# Side-chain swaps in a minibinder against beta-phosphoglucomutase

The surface this binder covers on beta-phosphoglucomutase includes the enzyme's last helix, the end of its chain and several nearby loops. It offers a mixture of nonpolar side chains, charged groups and exposed backbone. The binder, 63 residues long, meets it with two helices and a tail.

Target sequence: MKKIQAVIFDFDGVIVDTVPLYYKATKVIADKLGVTFTAEMNQRLQGVNRKQTIMTLLKDSMRNYSEQEVYELGEQKNEEYKKLIQNLDGKVVRPGIQLLLEELKKRGIPTAVASSSSNAPYLIEKIGLSSYFDHIVDVKKVKKGKPNPEIFLTAARQLQIPPQDCIAIEDGRAGLEGIQKANMFSVGVGEDEMMKNADLYVEKTEELTFEKLAKSYDEFFQVK

Starting binder sequence: SMSPLEKAMAELRGELRDLVRDIVAGRAGEEARRRVREIRAFMDANRERSAAESEAGDYSDDQ

Predicted starting complex, target first:
């Protein structure tokens, strides 16, 4: 039997559904700018950095904004996001995730977080999950973002587990590509059809049980 | 952008996934198993080189 030696989690869309939080934060900025901002626009902006998000909002503006003004608007968006997460608790954890973390801890299987968000460590603490993770990769020390495998390879190195012995869980295309480039067993979750290209696909996070992960992982490596 | 080796590894990983699904479901036999072994051998031989080739670039994607 091939046994899972580590599990690496993405944060956004796996541990917490942050799409509504980014919508609220960006809406504050859009309203100040007098521009229309919709849920559809917010969905297209998921994974887009602050500068490009602000540039997108400003596309239809009659004013010209300097690079410094764009930067400051991006920082204002981040401050609004920080306000929203200050009062969160464990109720925002996606279904099944805490149960999975409890089972992994009970079995002595180390875990890490590989998130592109610099706010993830703070939010993980606010929602009461810090003790479940052996490492949270410091995204500020990662040179190349997803789909580059660096953040996943960094997580595996910090756990001292070879990448081929890790499972990594994502809900996004760039992250899934990064996992595959890192030569890890990939788990895709959610509505994006491209997640079906993962080694294991589930539609909802409550399907991410230790039993399903262990069975799928073992089956993948037992085929000869 | 991906190097030629990185692209080959990604394509082979996709093929491997599909083959394993078919074998576990009982839809594929010895020819599929032979292909699985070939892909695994290739990936094992090149795993360290592929990881090392991911070095260019210089930003995190902070939202």
């Amino acid at each position: 039997m091939k046994k899972i030696q580590a599990v690496i989690f993405d944060f956004d869309g796996v541990i917490v559904d942050t799409v509504p939080l980014y919508y609220k934060a960006t809406k504050v900025i859009a309203d100040k700018l007098g521009v229309t901002f919709t849920a559809e626009m917010n969905q297209r902006l998921q994974g887009v950095n602050r500068k490009q998000t602000i540039m997108t909002l400003l596309k239809d503006s009659m004013r010209n904004y300097s690079e410094q003004e764009v930067y400051e608007l991006g920082e204002q968006k981040n401050e609004e996001y920080k306000k929203l997460i200050q009062n969160l608790d464990g109720k925002v954890v996606r279904p099944g995730i805490q149960l999975l973390l409890e089972e992994l801890k009970k079995r002595g299987i180390p875990t890490a977080v590989a998130s592109s968000s610099s706010n993830a460590p703070y939010l993980i603490e606010k929602i009461g999950l810090s003790s479940y993770f052996d490492h949270i990769v410091d995204v500020k020390k990662v040179k190349k973002g997803k789909p580059n495998p660096e953040i996943f390879l960094t997580a595996a190195r910090q756990l001292q587990i070879p990448p081929q012995d890790c499972i990594a869980i994502e809900d996004g295309r760039a992250g899934l590509e990064g996992i595959q480039k890192a030569n890890m067993f990939s788990v895709g979750v959610g509505e994006d059809e491209m997640m079906k290209n993962a080694d294991l696909y589930v539609e909802k996070t409550e399907e991410l049980t230790f039993e399903k992960l262990a069975k799928s992982y073992d089956e993948f490596f037992q085929v000869k | 952008s991906m190097s030629p080796l990185e692209k080959a590894m990604a394509e082979l990983r996709g093929e491997l996934r599909d083959l394993v699904r078919d074998i576990v479901a009982g839809r594929a036999g010895e020819e599929a198993r032979r292909r699985v072994r070939e892909i695994r051998a290739f990936m094992d031989a090149n795993r360290e080189r592929s990881a090392a080739e991911s070095e260019a670039g210089d930003y995190s994607d902070d939202q």

Every structure here is computed, and every verdict on binding is a prediction from a modelled interface, not a measurement. Each mutant is made from, and compared with, the best design so far, called the template.

## 1. R40I

In summary, R40I is a predicted setback. In the template, R40 on the binder's second helix hydrogen-bonds to the backbone of target F220 and V223. Isoleucine's short, nonpolar side chain cannot make such bonds, a likely reason for the loss. The mutant cannot be placed reliably on the target, so its contacts are unknown.

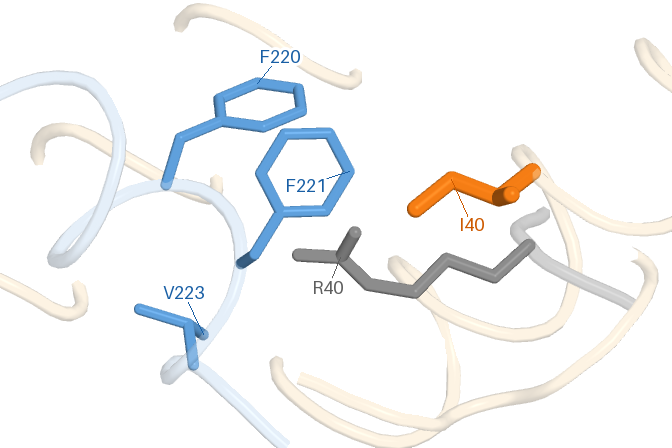
R40I laid onto the template's pose near target F220, F221 and V223, with the old side chain gray, the new one orange and target residues blue. Each close-up shows one of several predicted models, with close polar atoms joined by dashes; a bond that most other predictions lack is treated as absent in the text.

## 2. Q63M

Q63M probably makes no real difference to predicted affinity. At the tip of the binder's tail, both side chains rest against target Y22 and G47. Methionine adds contact with target D12, while its backbone keeps a hydrogen bond to target K77 and loses one to R50. These changes may cancel, and Q63 stays.

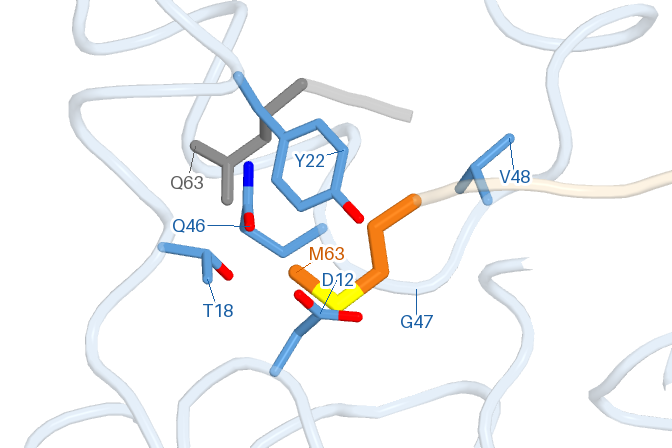
Q63M near target D12, Y22 and G47, with the old binder laid onto the new pose.

## 3. R40G

The predicted outcome of R40G is a less stable complex. Glycine removes the side chain that reaches the backbone of target F220 and V223, and it may also loosen the binder's helix. No dependable bound arrangement emerges to distinguish these explanations.

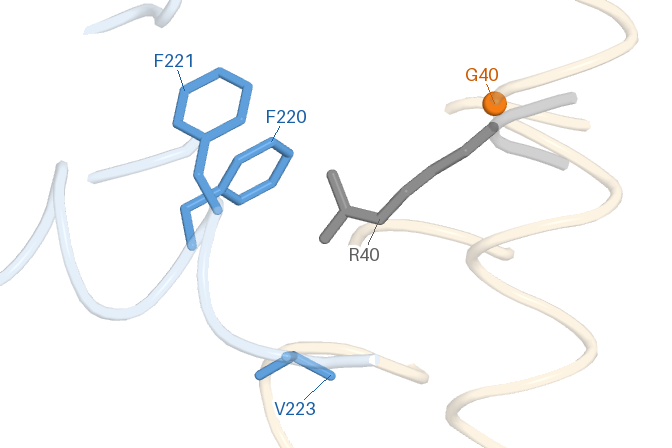
R40G laid onto the template's pose beside target F220, F221 and V223.

## 4. R40K

When R40K is introduced into the template, predicted binding weakens. Lysine keeps the positive charge, yet the binder's placement again becomes uncertain. Charge alone therefore seems insufficient: arginine's broad guanidinium group can donate hydrogen bonds to target F220 and V223 together, a span that lysine's single amino group may not match.

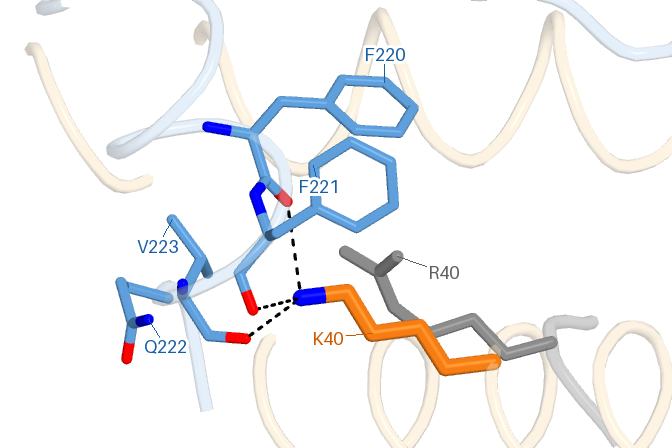
R40K beside target F220, F221, Q222 and V223.

## 5. R13F

With R13F present, the binder's hold is expected to loosen. R13, on the first helix, forms a salt bridge with target D199, hydrogen-bonds to the backbone of M184 and lies against F220. Phenylalanine could supply packing but neither polar interaction. That plausibly explains the loss, although the modelled complex is too uncertain to show where the ring goes.

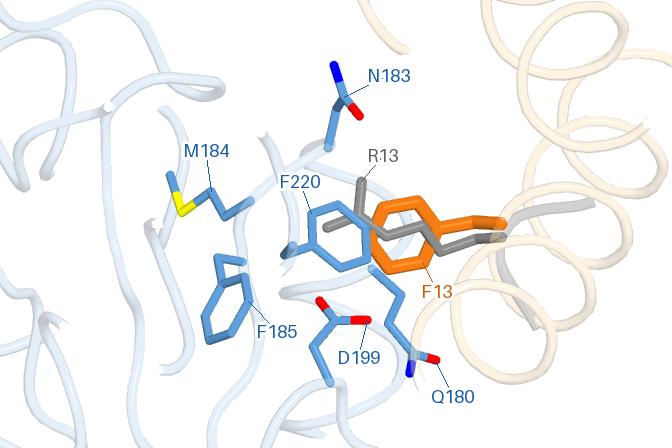
R13F laid onto the template's pose near target M184, D199 and F220.

## 6. R40E

R40E amounts to a predicted setback, again without a trustworthy bound structure. Glutamate's carboxylate cannot donate hydrogen bonds to the backbone of target F220 and V223. Nonpolar, minimal, positive and negative replacements all fare worse, which points to arginine's particular reach and bonding geometry.

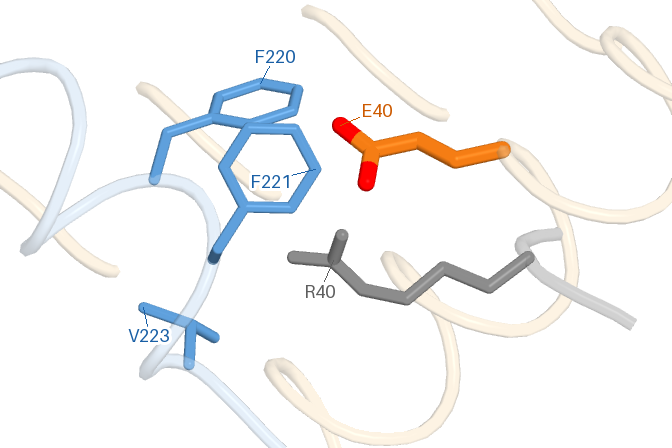
R40E laid onto the template's pose beside target F220, F221 and V223.

## 7. Y59E

The likely reading of Y59E is no real change in predicted affinity. In the binder's tail, tyrosine only grazes the target loop from V142 to G145, and glutamate just brushes target N49, K143 and G145. Elsewhere, binder D61 gains contact with target N49, and binder Q63 loses its backbone bond to target K77. Trading one marginal contact for another seems to matter little, and Y59 stays.

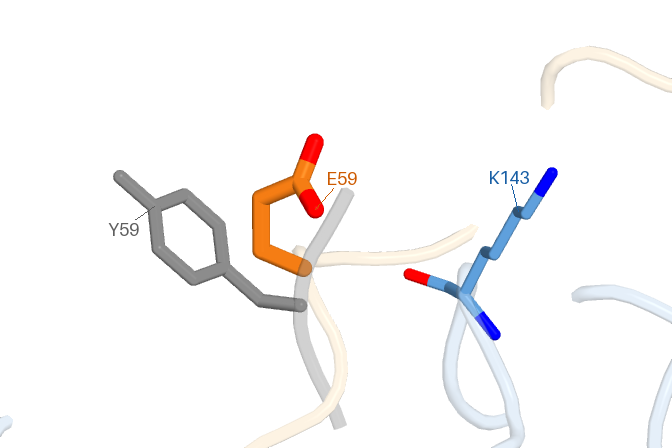
Y59E beside target K143.

## 8. R33D

R33D leaves the computed stability of the complex about the same. R33, on the second helix, touches target K224 and hydrogen-bonds to its backbone, whereas the shorter aspartate scarcely reaches V223 or K224. Binder R17 also loses contact with target D199. However, binder R37 takes up a bond to the K224 backbone, which may compensate. The template keeps R33.

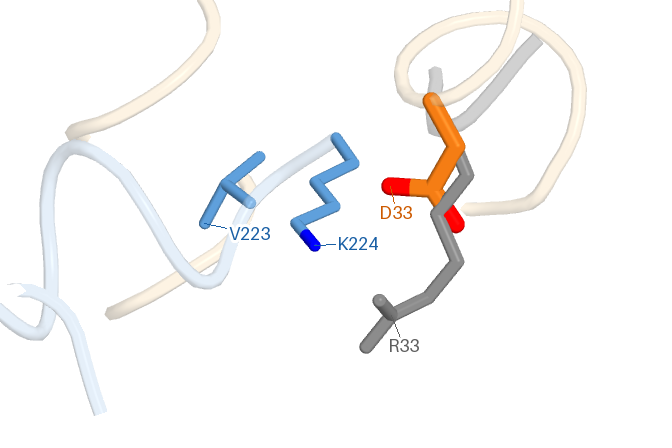
R33D beside target V223 and K224.

## 9. S60P

When S60P enters the template, predicted binding is essentially unchanged. The tail serine has no lasting contact, while proline settles against target V142 through G145. Binder D61 also gains contact with target N49, and binder D62 adds interactions with target R50 and S117. The contacts do not explain why no benefit follows, and the swap is not kept.

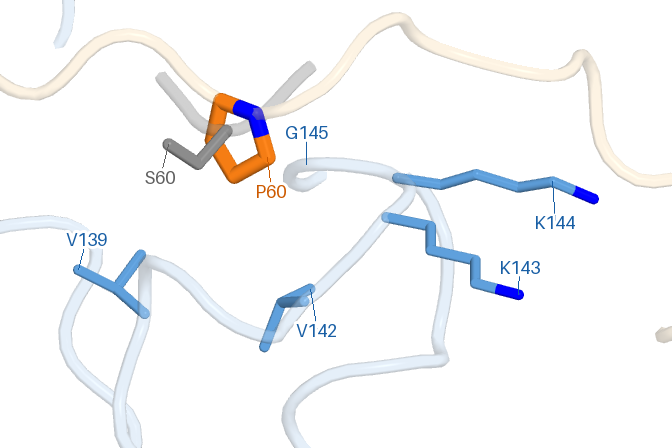
S60P beside target V139 and the loop from V142 to G145.

## 10. S54A

Provided S54A is present, the binder's hold is predicted to tighten. Serine, late in the second helix, touches only target P149. Alanine keeps that contact, adds target K181 and forms a backbone hydrogen bond to N148. It favors helices and has no hydroxyl to strip of water, so it may seat this end of the helix better.

Elsewhere, binder R47 meets target Q164, binder E55 forms a salt bridge with target R157, and the backbone of binder G57 bonds to target K144. Binder R13 loses its bond to target M184. The S54A mutant becomes the template.

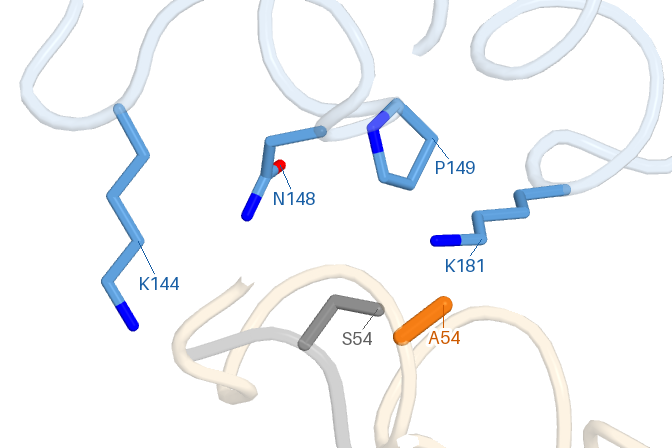
S54A among target K144, N148, P149 and K181.

## 11. Y59N

In summary, Y59N is predicted to be neutral. In the current template the tyrosine rests on target G145, and asparagine touches the neighboring K144 instead. As with Y59E, the aromatic ring appears dispensable, but replacing it earns nothing and the template stands.

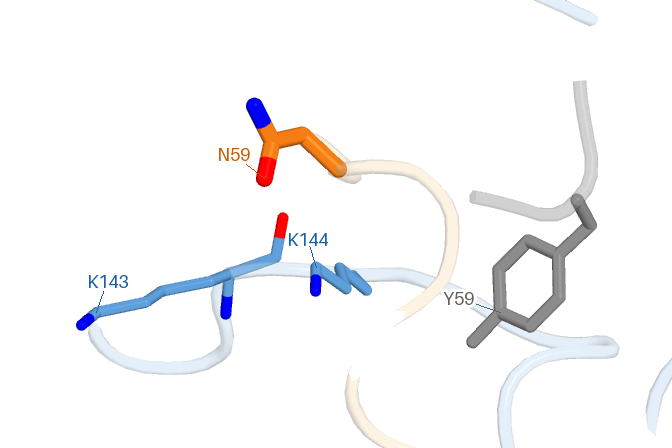
Y59N near target K143 and K144, with the old binder laid onto the new pose.

## 12. E6V

E6V reads as a large gain in predicted affinity. Glutamate, early in the first helix, has no persistent partner on the target, whereas valine packs against target K181. Lysine carries its charge at the end of a hydrocarbon stem, and a compact nonpolar side chain may profit by covering that stem. Binder G57 loses its bond to target K144, so the contacts only partly account for the size of the gain. The template now carries E6V/S54A.

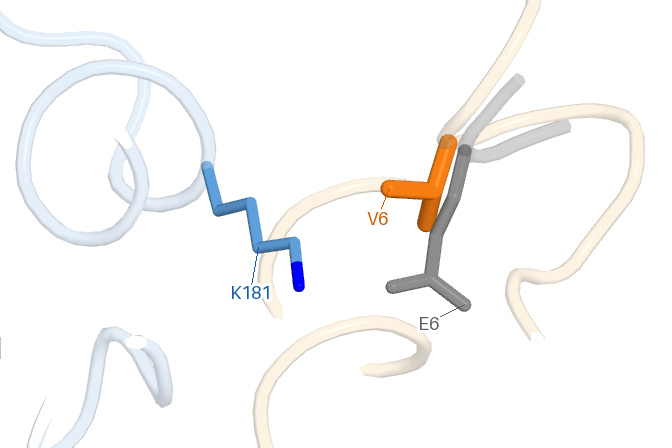
E6V beside target K181.

## 13. R17F

The computed outcome of R17F is a strongly destabilized complex. R17, on the first helix, lies against target N197 and D199, and phenylalanine shifts to A198 and D199. A nonpolar ring may shield the aspartate from water without offering it a bonding partner. Binder R13 also exchanges its contact with target F220 for one with Q180. New contacts from binder G57 to target K144 and from binder Y59 to target P147 evidently do not make up the difference.

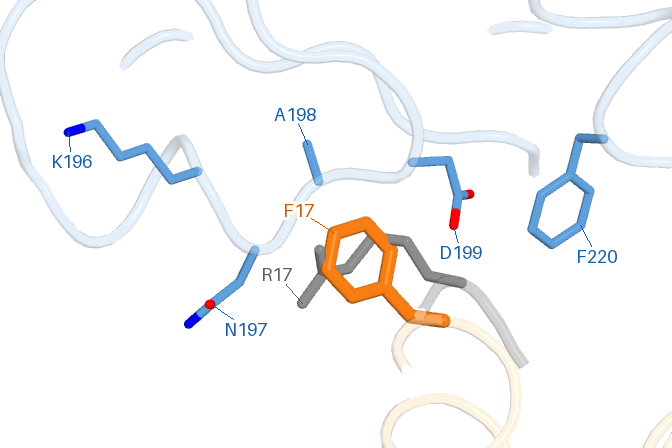
R17F near target N197, A198, D199 and F220.

## 14. A10I/R17Q

When A10I/R17Q is introduced into the template, predicted binding improves. Both swaps lie on the first helix. A10 makes no consistent contact, but the larger isoleucine reaches target K181, joining binder V6 and A54 there. Glutamine retains arginine's packing against target D199 and adds hydrogen bonds to D199 and the backbone of N197. Both changes look chemically suitable, but neither is tested alone, so the credit belongs to the pair. Both are carried forward.

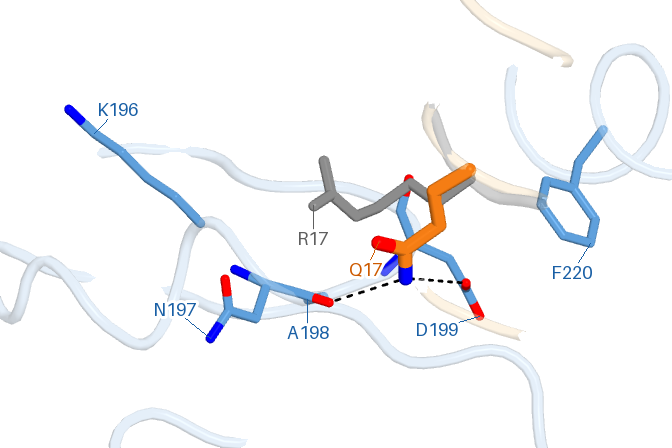
R17Q near target N197, A198, D199 and F220.

## 15. D62L

With D62L present, the binder's hold is expected to stay about the same. Although D62 engages target R50 and S118 in the starting design, it has no stable contact in the current template, and leucine finds none either. With no partner at this tail position, the choice of side chain apparently matters little. D62 stays.

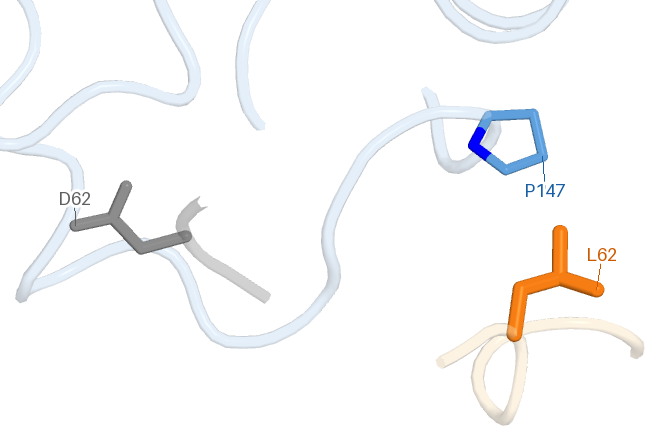
D62L shown with target P147, with the old binder laid onto the new pose.

## What the target wants from a binder

The best design overall is E6V/A10I/R17Q/S54A. It is predicted to bind far better than the start, and its interface is modelled with confidence.

Final binder sequence: SMSPLVKAMIELRGELQDLVRDIVAGRAGEEARRRVREIRAFMDANRERSAAEAEAGDYSDDQ

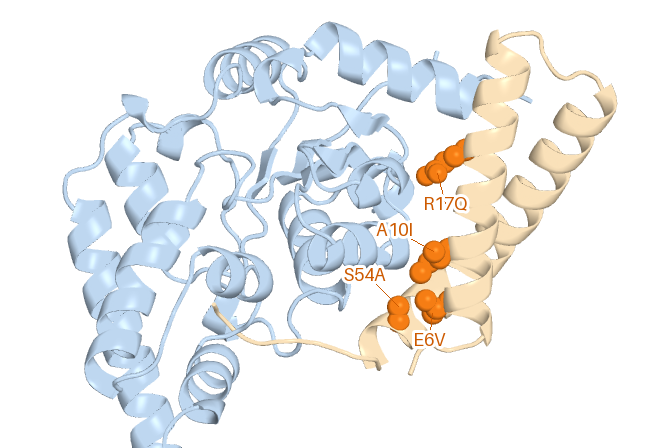
The final complex, with the target pale blue, the binder pale orange and the side chains that differ from the start as orange spheres.

The predictions favor two arginine anchors on the binder: R40 for the exposed backbone of target F220 and V223, and R13 for target D199 and F220. Binder L16, V20 and I23 provide nonpolar cover for the F220 and V223 patch, though no mutant tests them.

Around target K181, the predictions favor aliphatic side chains: valine at binder position 6 and alanine at 54, which also meets target P149. Isoleucine at 10 joins this group and is favored in combination with glutamine at 17, which hydrogen-bonds to target N197 and D199.

The swaps tried at binder position 33 and in the tail make little predicted difference, even when they add contacts. The changes to avoid are replacing R40, even with lysine, and putting phenylalanine at 13 or 17, where target D199 appears to need polar partners.